The target is an archaeal toxin of the PemK/MazF family, from a type II toxin-antitoxin system. Its binding site spans strands, helices and loops, mixing nonpolar patches with charged side chains.

Target sequence: MKINYKPNGGGPAKRNPPKQWEVWLADAPFGAEGKKRCPVLVGKRGGMSYAVYEIIPSSLRGGQDVVITDLLRCGLEKPSAVRVRSSASIEMNAFVQKMGDLDQADISKCISAMR

Starting antibody Fv: VH: EVQLVESGGGLVQPGGSLRLSCAASGFSFAFYNMNWVRQAPGKGLEWVGEIGRPSQKSTTHYAESVKGRFTISRDDSKNSLYLQMNSLKTEDTAVYYCARFGFPYPFGGDPSGLIQPWGQGTTVTVSS VL: DIVMTQTPLSLSVTPGQPASISCKSSQSLQDTSTVTLLNWVLQKPGQSPQRLIYEVSNRDSGVPDRFSGSGSGTDFTLKISRVEAEDVGVYYCMQSYDYYTFGQGTKLEIK

Modelled complex:
């Protein structure tokens, strides 16, 4: 994939839209008081908005949360899980920066857990 | 404790080459973009370049003043950042800092990713 | 490249008095996420640089609340409400929107 995006800390000159199964830092409504800046897994686009799933520390996961095994590919420094049973809808301007991509094996686990 | 320690500075003639190293400790080096910044004597800060983390395919970007002459690389197994400087000019004389310019977000209540550490610098002198 | 222009380049302040530093960018630093990628960095004498403020107005940990940042678009300001002796050094604005560019620096001195 040839895209014009800037790595973490460099800011954007141009951005490709978020794509399903990418991991992004975003301002999303997963905070106790509304929006918080957190890692999210990008879901399907619905018109002008995107479904996103919260990525949480593995220590806080429940039985339905999917543990991420390839943290380095995702750009996630700490043991993390995807909360696949709970999504939010956010617009393009809430995405701050791409962190990485979910590995294919972890994608398969998420698909299985989402059904 | 997060630390960045530069080394490899010294005196070199114009047209020469020099390789700087930056040893990182106290954080998961492979998860961060890394930067070189320089400061000529009595002058301000000048960004030199950035290397992306592996999740960003370790791509590099350079200031125009050094493009084509300097190369940034990283060895994540050794927590090390490098700057290869070729075709050195007298205007490359500076203190060279390595720095971690991180994203400002806490994860799970841990603010460690918000810290922006700089090394203490290593001096490069390009003189006849 | 994005050019960052600071004024003044030198500032001499009586202890206890306020100080204000202006920074202008050659283009908007507002990201498509409504985040504005303007930072302030201090280099104290004999020390490495350290960031004071990120995203215009957020103080880094340990930065006293007498430091405040403001601005939008292309015009930004760092204010020190009451200058203390430990505040001496060179202050840089830095854009992190398109890689990085520093302003020329503002040397703050106590008179």
């Amino acid at each position: 994939m040839k895209i014009n995006y800037k790595p973490n800390g460099g800011g954007p000159a141009k951005r490709n839209p978020p794509k399903q199964w990418e991991v992004w830092l975003a301002d999303a409504p997963f905070g106790a008081e509304g929006k918080k800046r957190c890692p999210v897994l990008v879901g399907k686009r619905g018109g002008m908005s995107y479904a996103v799933y919260e990525i949480i520390p593995s220590s806080l996961r429940g039985g339905q949360d999917v543990v991420i095994t390839d943290l380095l590919r995702c750009g996630l420094e700490k043991p993390s899980a995807v909360r696949v049973r709970s999504s939010a809808s956010i617009e393009m301007n809430a995405f701050v920066q791409k962190m990485g991509d979910l590995d294919q094996a972890d994608i398969s686990k998420c698909i299985s857990a989402m059904r | 404790e997060v630390q960045l320690v530069e080394s490899g500075g010294g005196l070199v003639q114009p047209g020469g080459s020099l390789r700087l190293s930056c040893a990182a400790s106290g954080f998961s080096f492979a998860f961060y973009n890394m930067n070189w910044v320089r400061q000529a004597p009595g002058k301000g800060l000048e960004w030199v370049g950035e290397i992306g983390r592996p999740s960003q395919k370790s791509t590099t970007h350079y200031a125009e003043s050094v493009k084509g002459r300097f190369t940034i690389s990283r060895d994540d197994s050794k927590n090390s950042l490098y700057l290869q400087m070729n075709s050195l000019k007298t205007e490359d004389t500076a203190v060279y800092y390595c720095a971690r310019f991180g994203f400002p977000y806490p994860f799970g209540g841990d603010p460690s990713g918000l810290i922006q550490p700089w090394g203490q610098g290593t001096t490069v002198t390009v003189s006849s | 490249d994005i050019v960052m222009t600071q004024t003044p380049l030198s500032l001499s302040v009586t202890p206890g008095q306020p100080a204000s530093i202006s920074c202008k960018s050659s283009q908007s630093l507002q990201d498509t996420s409504t985040v504005t990628l303007l930072n302030w960095v201090l280099q104290k004498p004999g020390q490495s640089p350290q960031r004071l403020i990120y995203e215009v107005s957020n103080r880094d940990s340990g930065v006293p609340d007498r430091f405040s940042g403001s601005g939008s678009g292309t015009d930004f300001t760092l204010k020190i409400s009451r200058v203390e002796a430990e505040d001496v050094g060179v202050y840089y604005c830095m854009q992190s929107y398109d890689y990085y560019t520093f302003g020329q620096g503002t040397k703050l001195e106590i008179k």

Numbering is sequential along each chain, not by an antibody scheme. Binder residues are marked VH or VL, and unmarked residues are the target's. All structures are predicted, and every effect comes from comparing these computed interfaces, not from measurement.

## Trial 1

Q: What does VH A30V/S55G do to the starting design?

A: Predicted affinity decreases. VH S55, in CDR-H2, rests against R73 and hydrogen bonds to the M99 backbone, while VH A30 only grazes L72. Losing the serine hydroxyl may matter, but the variant cannot be placed reliably on the target.

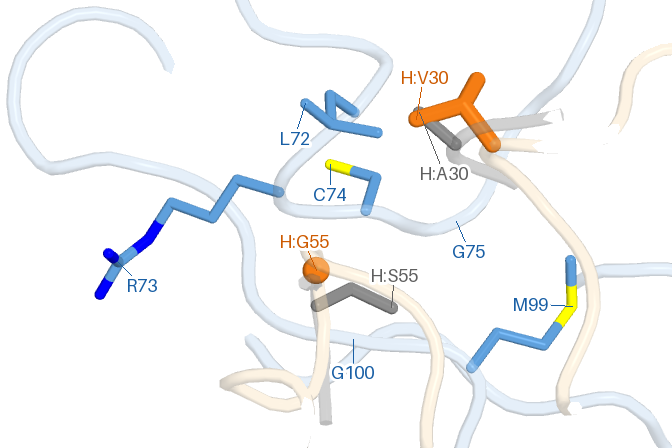
VH A30V/S55G near L72, R73 and M99, with old side chains gray, new ones orange and target residues blue. Only one of the repeated predictions is pictured each time, with dashes for its possible hydrogen bonds; the text goes by what most predictions agree on, which may be fewer bonds.

## Trial 2

Q: How does VH A30Y/R53W/S55W with VL Y99Q fare?

A: It is expected to reduce affinity. Bulky tryptophans replace two hydrogen-bond partners of the M99 backbone, VH R53 and VH S55, whereas the other two positions originally make only faint contact. Crowding is plausible, though the new binding geometry is uncertain.

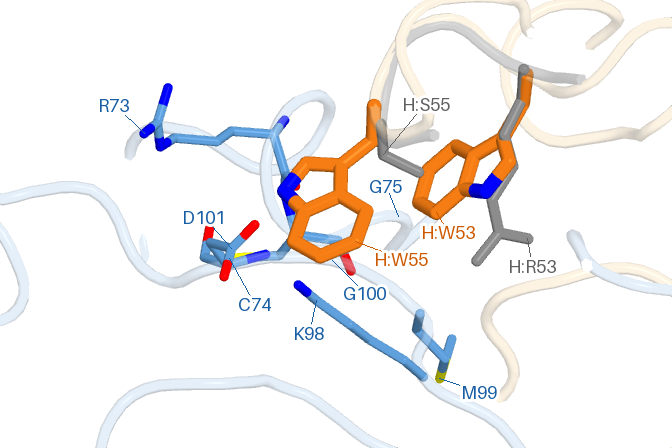
VH R53W/S55W overlaid on the earlier pose, near R73, K98 and M99.

## Trial 3

Q: What follows from VH N33L/F103Q?

A: The pair is predicted to be damaging. VH N33 has no stable contact, but VH F103, in CDR-H3, lies against L25 and Q97. Polar glutamine may cover the leucine poorly, although no trustworthy pose confirms this.

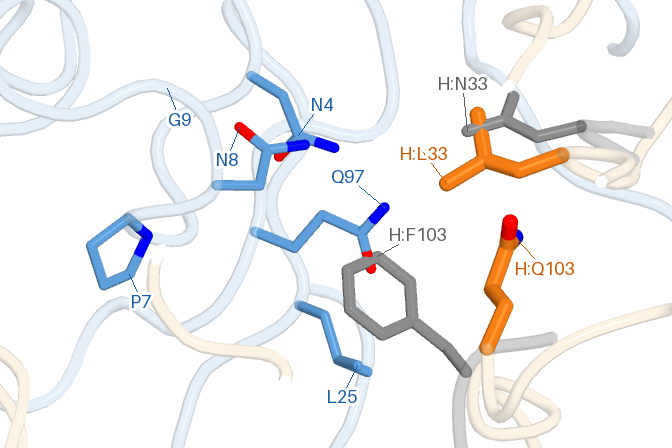
VH N33L/F103Q with N8, G9, L25 and Q97.

## Trial 4

Q: What happens with VH S28T and VL S33T?

A: Predicted affinity falls. VH S28 hydrogen bonds to E77, and VL S33 brushes N93 and F95. Each mutation adds just a methyl group, and without a dependable model of the complex the loss remains unexplained.

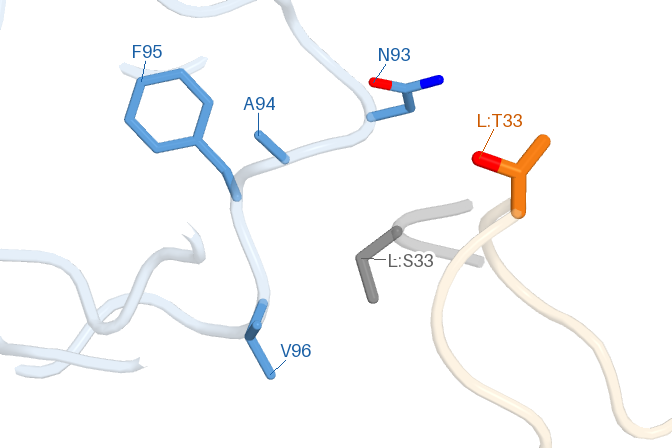
VL S33T overlaid on the earlier pose, near N93 and F95.

## Trial 5

Q: What is the effect of VH N33I/P104G?

A: Lower affinity is expected. The only original contact is a light touch of VH P104 on R37. Glycine might loosen CDR-H3, but the variant's placement is too uncertain to tell.

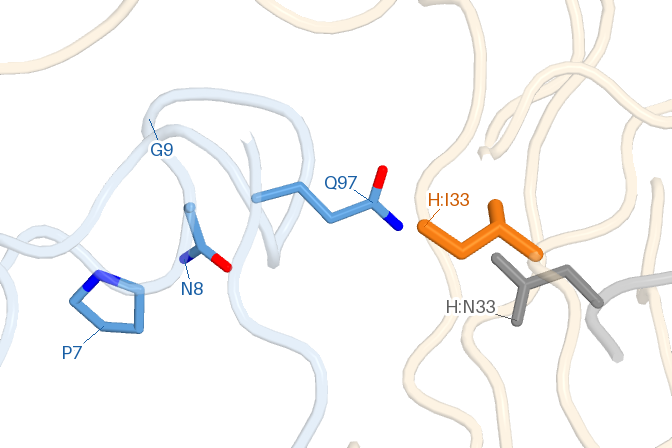
VH N33I near P7, N8, G9 and Q97.

## Trial 6

Q: How does the design respond to VH Y105I with VL E55W?

A: These mutations are predicted to be damaging. VH Y105 nestles among L25, R37, P39 and M99, and VL E55 forms a salt bridge with R37. No clear pose emerges, but removing both the ring and the charge beside R37 is a likely cause.

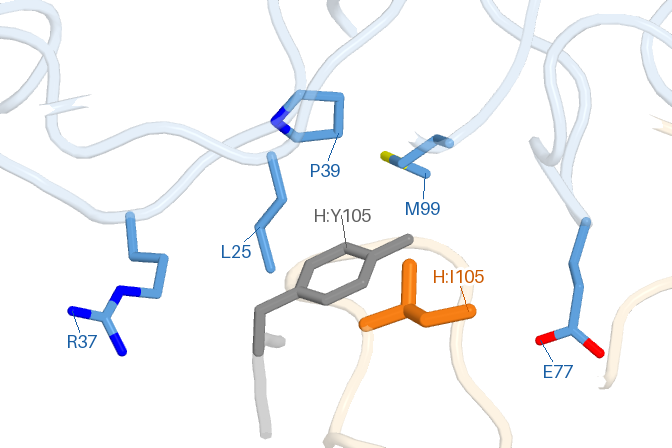
VH Y105I among L25, R37, P39 and M99.

## Trial 7

Q: What comes of VH F107W with VL D31L?

A: Predicted affinity increases greatly, making this the best design so far. VH W107 keeps the phenylalanine's contacts with P39, I55, I56 and P57, though not K78. VL residue 31 trades a salt bridge with R15 for packing against V96, the pose shifts, and VL T32 meets N93. Better nonpolar coverage may explain the gain, but neither mutation is tested alone.

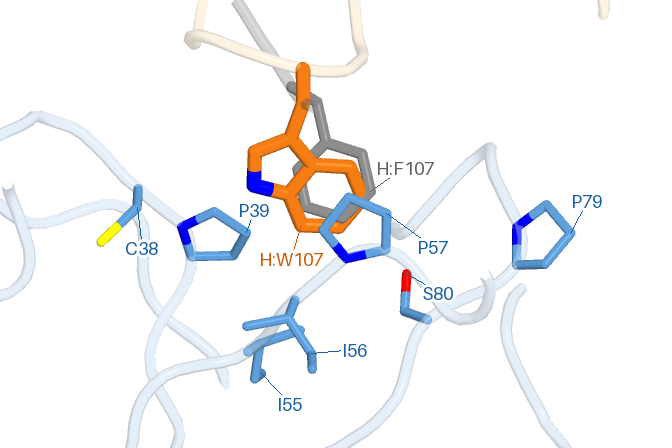
VH F107W beside P39, I55, I56 and P57.

## Trial 8

Q: What does adding VH S55Q and VL Y99D do?

A: It is expected to reduce affinity sharply. VH Q55 hydrogen bonds to the backbone of L72, where serine bonds to that of M99, and VH R53 now engages K98 and M99. VL residue 99 swaps a glancing contact with N8 for one with G10. The rearranged CDR-H2 or the lost aromatic ring could be responsible.

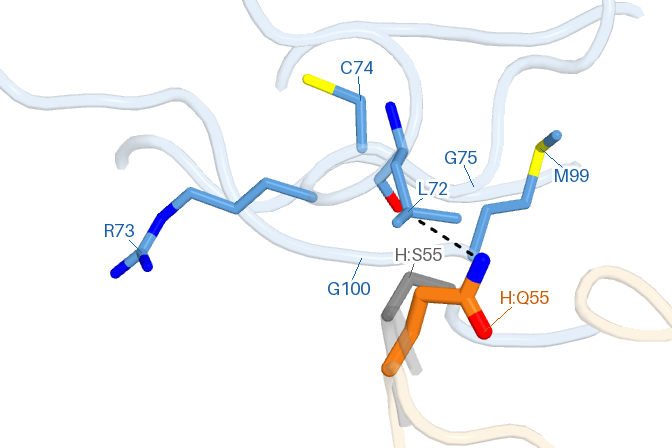
VH S55Q near L72, R73 and M99.

## Trial 9

Q: How does VH Y32H/P54V/P104S/G113Y compare with the best design so far?

A: It is predicted to be advantageous, and all four mutations carry forward. VH H32 preserves the hydrogen bond to E77, and VH V54 packs against L72, which proline no longer steadily reaches. VH S104 gives up faint contacts, VH Y113 skims E77, and VH R53 bonds to the K98 backbone. The nonpolar contact with L72 may contribute, though its share is unknown.

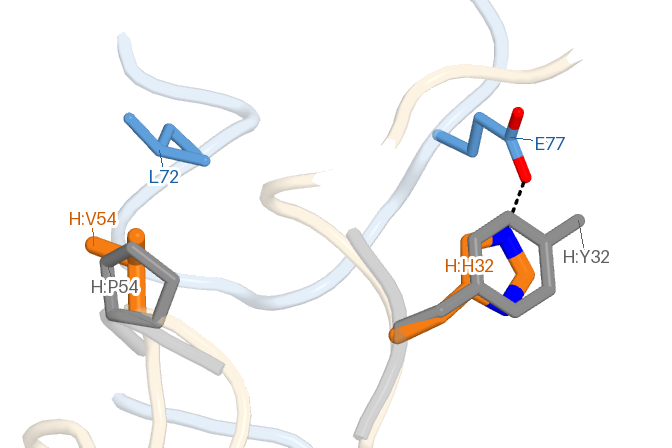
VH Y32H/P54V with L72 and E77.

## Trial 10

Q: What does VL Y97Q/D98S change?

A: Predicted affinity stays about level, and the pair is not kept. In CDR-L3, VL residue 98 lies against K6 as either aspartate or serine, suggesting that its charge is dispensable. VL residue 97 merely exchanges one set of light contacts for another.

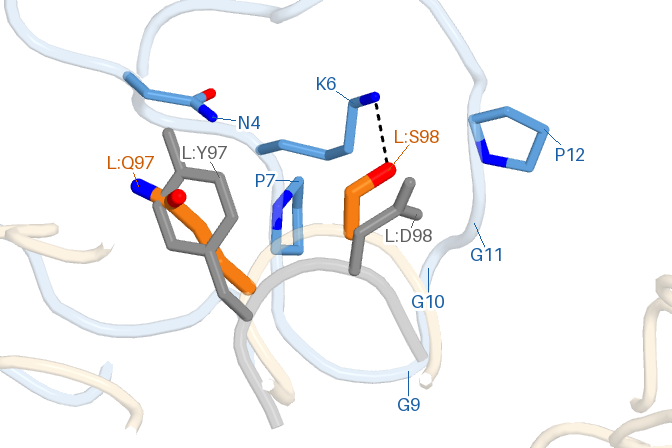
VL Y97Q/D98S near N4, K6, G9 and P12.

## Trial 11

Q: What results from VH F103P/W107Y?

A: Predicted affinity decreases. VH P103 retains Q97 but loses L25. In a shifted pose, VH Y107 hydrogen bonds to S80 and touches K78 but leaves I55 and I56. The new polar bond may not repay the lost nonpolar packing.

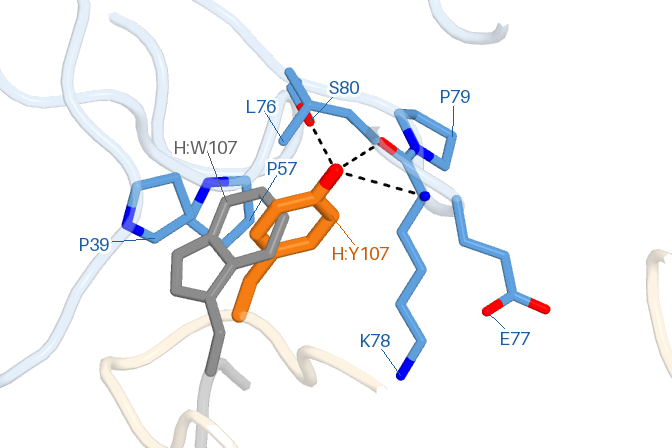
VH W107Y beside P39, P57, K78 and S80.

## Trial 12

Q: How do VH F27H and VL Y97E fare together?

A: They are expected to reduce affinity. VH H27 gains a slight touch on E77, and VL E97, like the tyrosine, only skirts the loop around G9. VH R53 loses its bond to the K98 backbone, but the contacts otherwise explain little.

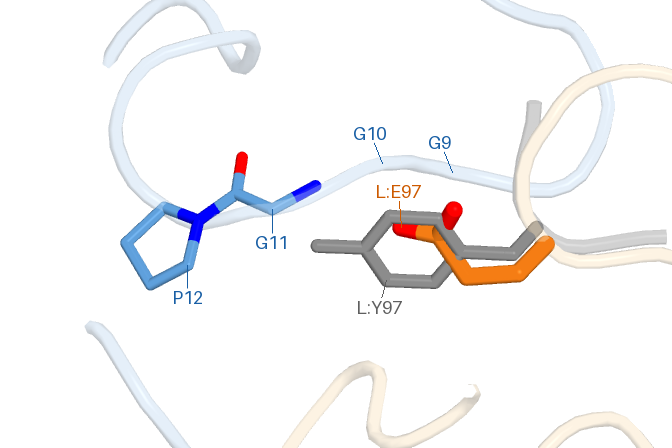
VL Y97E by G9, G10, G11 and P12.

## Trial 13

Q: What happens with VH F29I and VL S96G?

A: The pair is expected to enhance affinity and joins the best design so far. VH residue 29 has no lasting target contact in either form. VL G96 makes a backbone hydrogen bond to K6 that serine lacks, perhaps because glycine allows a closer approach. VH N33, VH Q56 and VH F103 gain contacts with G9, N8 and K6 respectively, while some with E77 and L71 are lost.

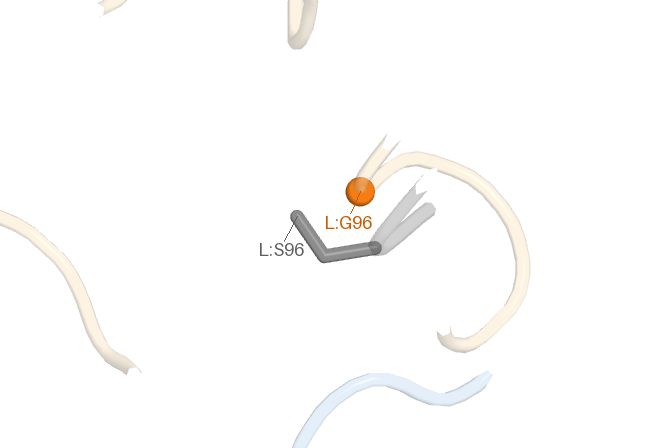
VL S96G, with no target residue near enough to be drawn.

## Trial 14

Q: What is the effect of VH V54P/F103P/S104P with VL Y99G?

A: Predicted affinity drops steeply. VL Y99 by now lies along G10, G11 and P12 and bonds backbone to backbone with G10, and glycine keeps none of this. VH P54 loses L72, VH P103 loses K6, and VH N33 and VH E50 release the glycine-rich loop. A new backbone bond from VH P104 to R37 and gains elsewhere apparently cannot compensate.

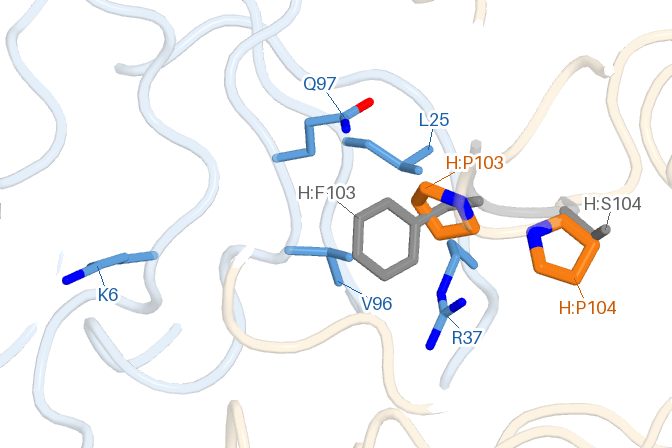
VH F103P/S104P with K6, L25, R37, V96 and Q97.

## Trial 15

Q: What follows from VH G52R/W107F?

A: The pair is predicted to be tolerated, with no clear gain, and is not retained. VH F107 still covers P39, I56 and P57, so tryptophan may not be essential. VH R52 adds a bond to the G11 backbone, possibly offsetting the contacts that VH N33 and VH E50 lose with the same loop.

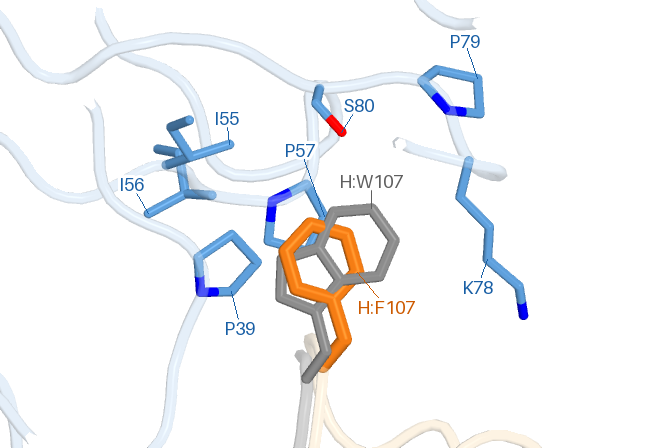
VH W107F beside P39, I56, P57 and K78.

## Trial 16

Q: How does the design respond to VH F27R/E50A/Q56R/G108Q?

A: Its predicted affinity decreases. VH R27 gains a salt bridge with E77, and VH Q108 settles against P57. However, VH A50 loses the glutamate's hold on G9 and G10, and VH R56 leaves N8 while placing a positive charge beside K98. Those losses and the repulsion probably outweigh the gains.

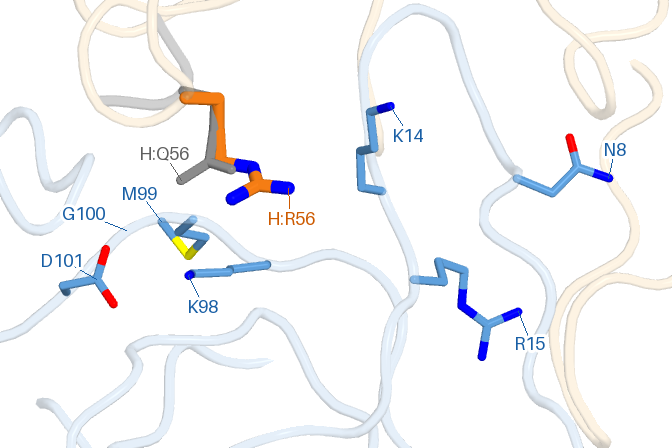
VH Q56R near N8, K14, R15 and K98.

## The design and its target

The best design overall comes from trial 13, with far higher predicted affinity than the start and a confidently modelled interface. It carries VH F29I/Y32H/P54V/P104S/F107W/G113Y and VL D31L/S96G.

Final sequence: VH: EVQLVESGGGLVQPGGSLRLSCAASGFSIAFHNMNWVRQAPGKGLEWVGEIGRVSQKSTTHYAESVKGRFTISRDDSKNSLYLQMNSLKTEDTAVYYCARFGFSYPWGGDPSYLIQPWGQGTTVTVSS VL: DIVMTQTPLSLSVTPGQPASISCKSSQSLQLTSTVTLLNWVLQKPGQSPQRLIYEVSNRDSGVPDRFSGSGSGTDFTLKISRVEAEDVGVYYCMQGYDYYTFGQGTKLEIK

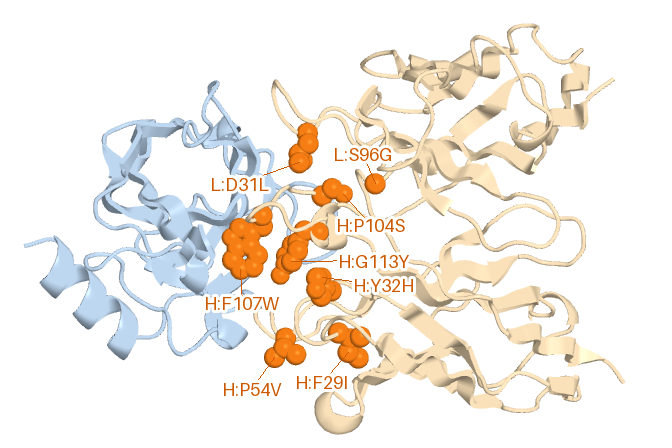
The final complex, with the target pale blue, the binder pale orange and mutated side chains as orange spheres.

The predictions favor aromatic CDR-H3 side chains over the target's strands: VH F103 and VH Y105 around L25, and tryptophan or phenylalanine at VH 107 against P39, I56 and P57. Nonpolar VH F31 and VH V54 cover L72. Polar partners meet the charges, with VH H32 at E77, VH D110 at K78 and VL E55 at R37.

They also favor a close fit to the target loop from K6 to P12, using glycine at VL 96, tyrosine at VL 99 and hydrogen bonds from VH E50 and VH Q56. A small, polar serine at VH 55 suits the M99 backbone.

Because mutations are always tested in groups, advice on single positions is tentative. The predictions argue against glycine or larger side chains at VH 55, against removing the rings at VH 103, VH 105 or VL 99, and against a positive charge at VH 56 beside K98.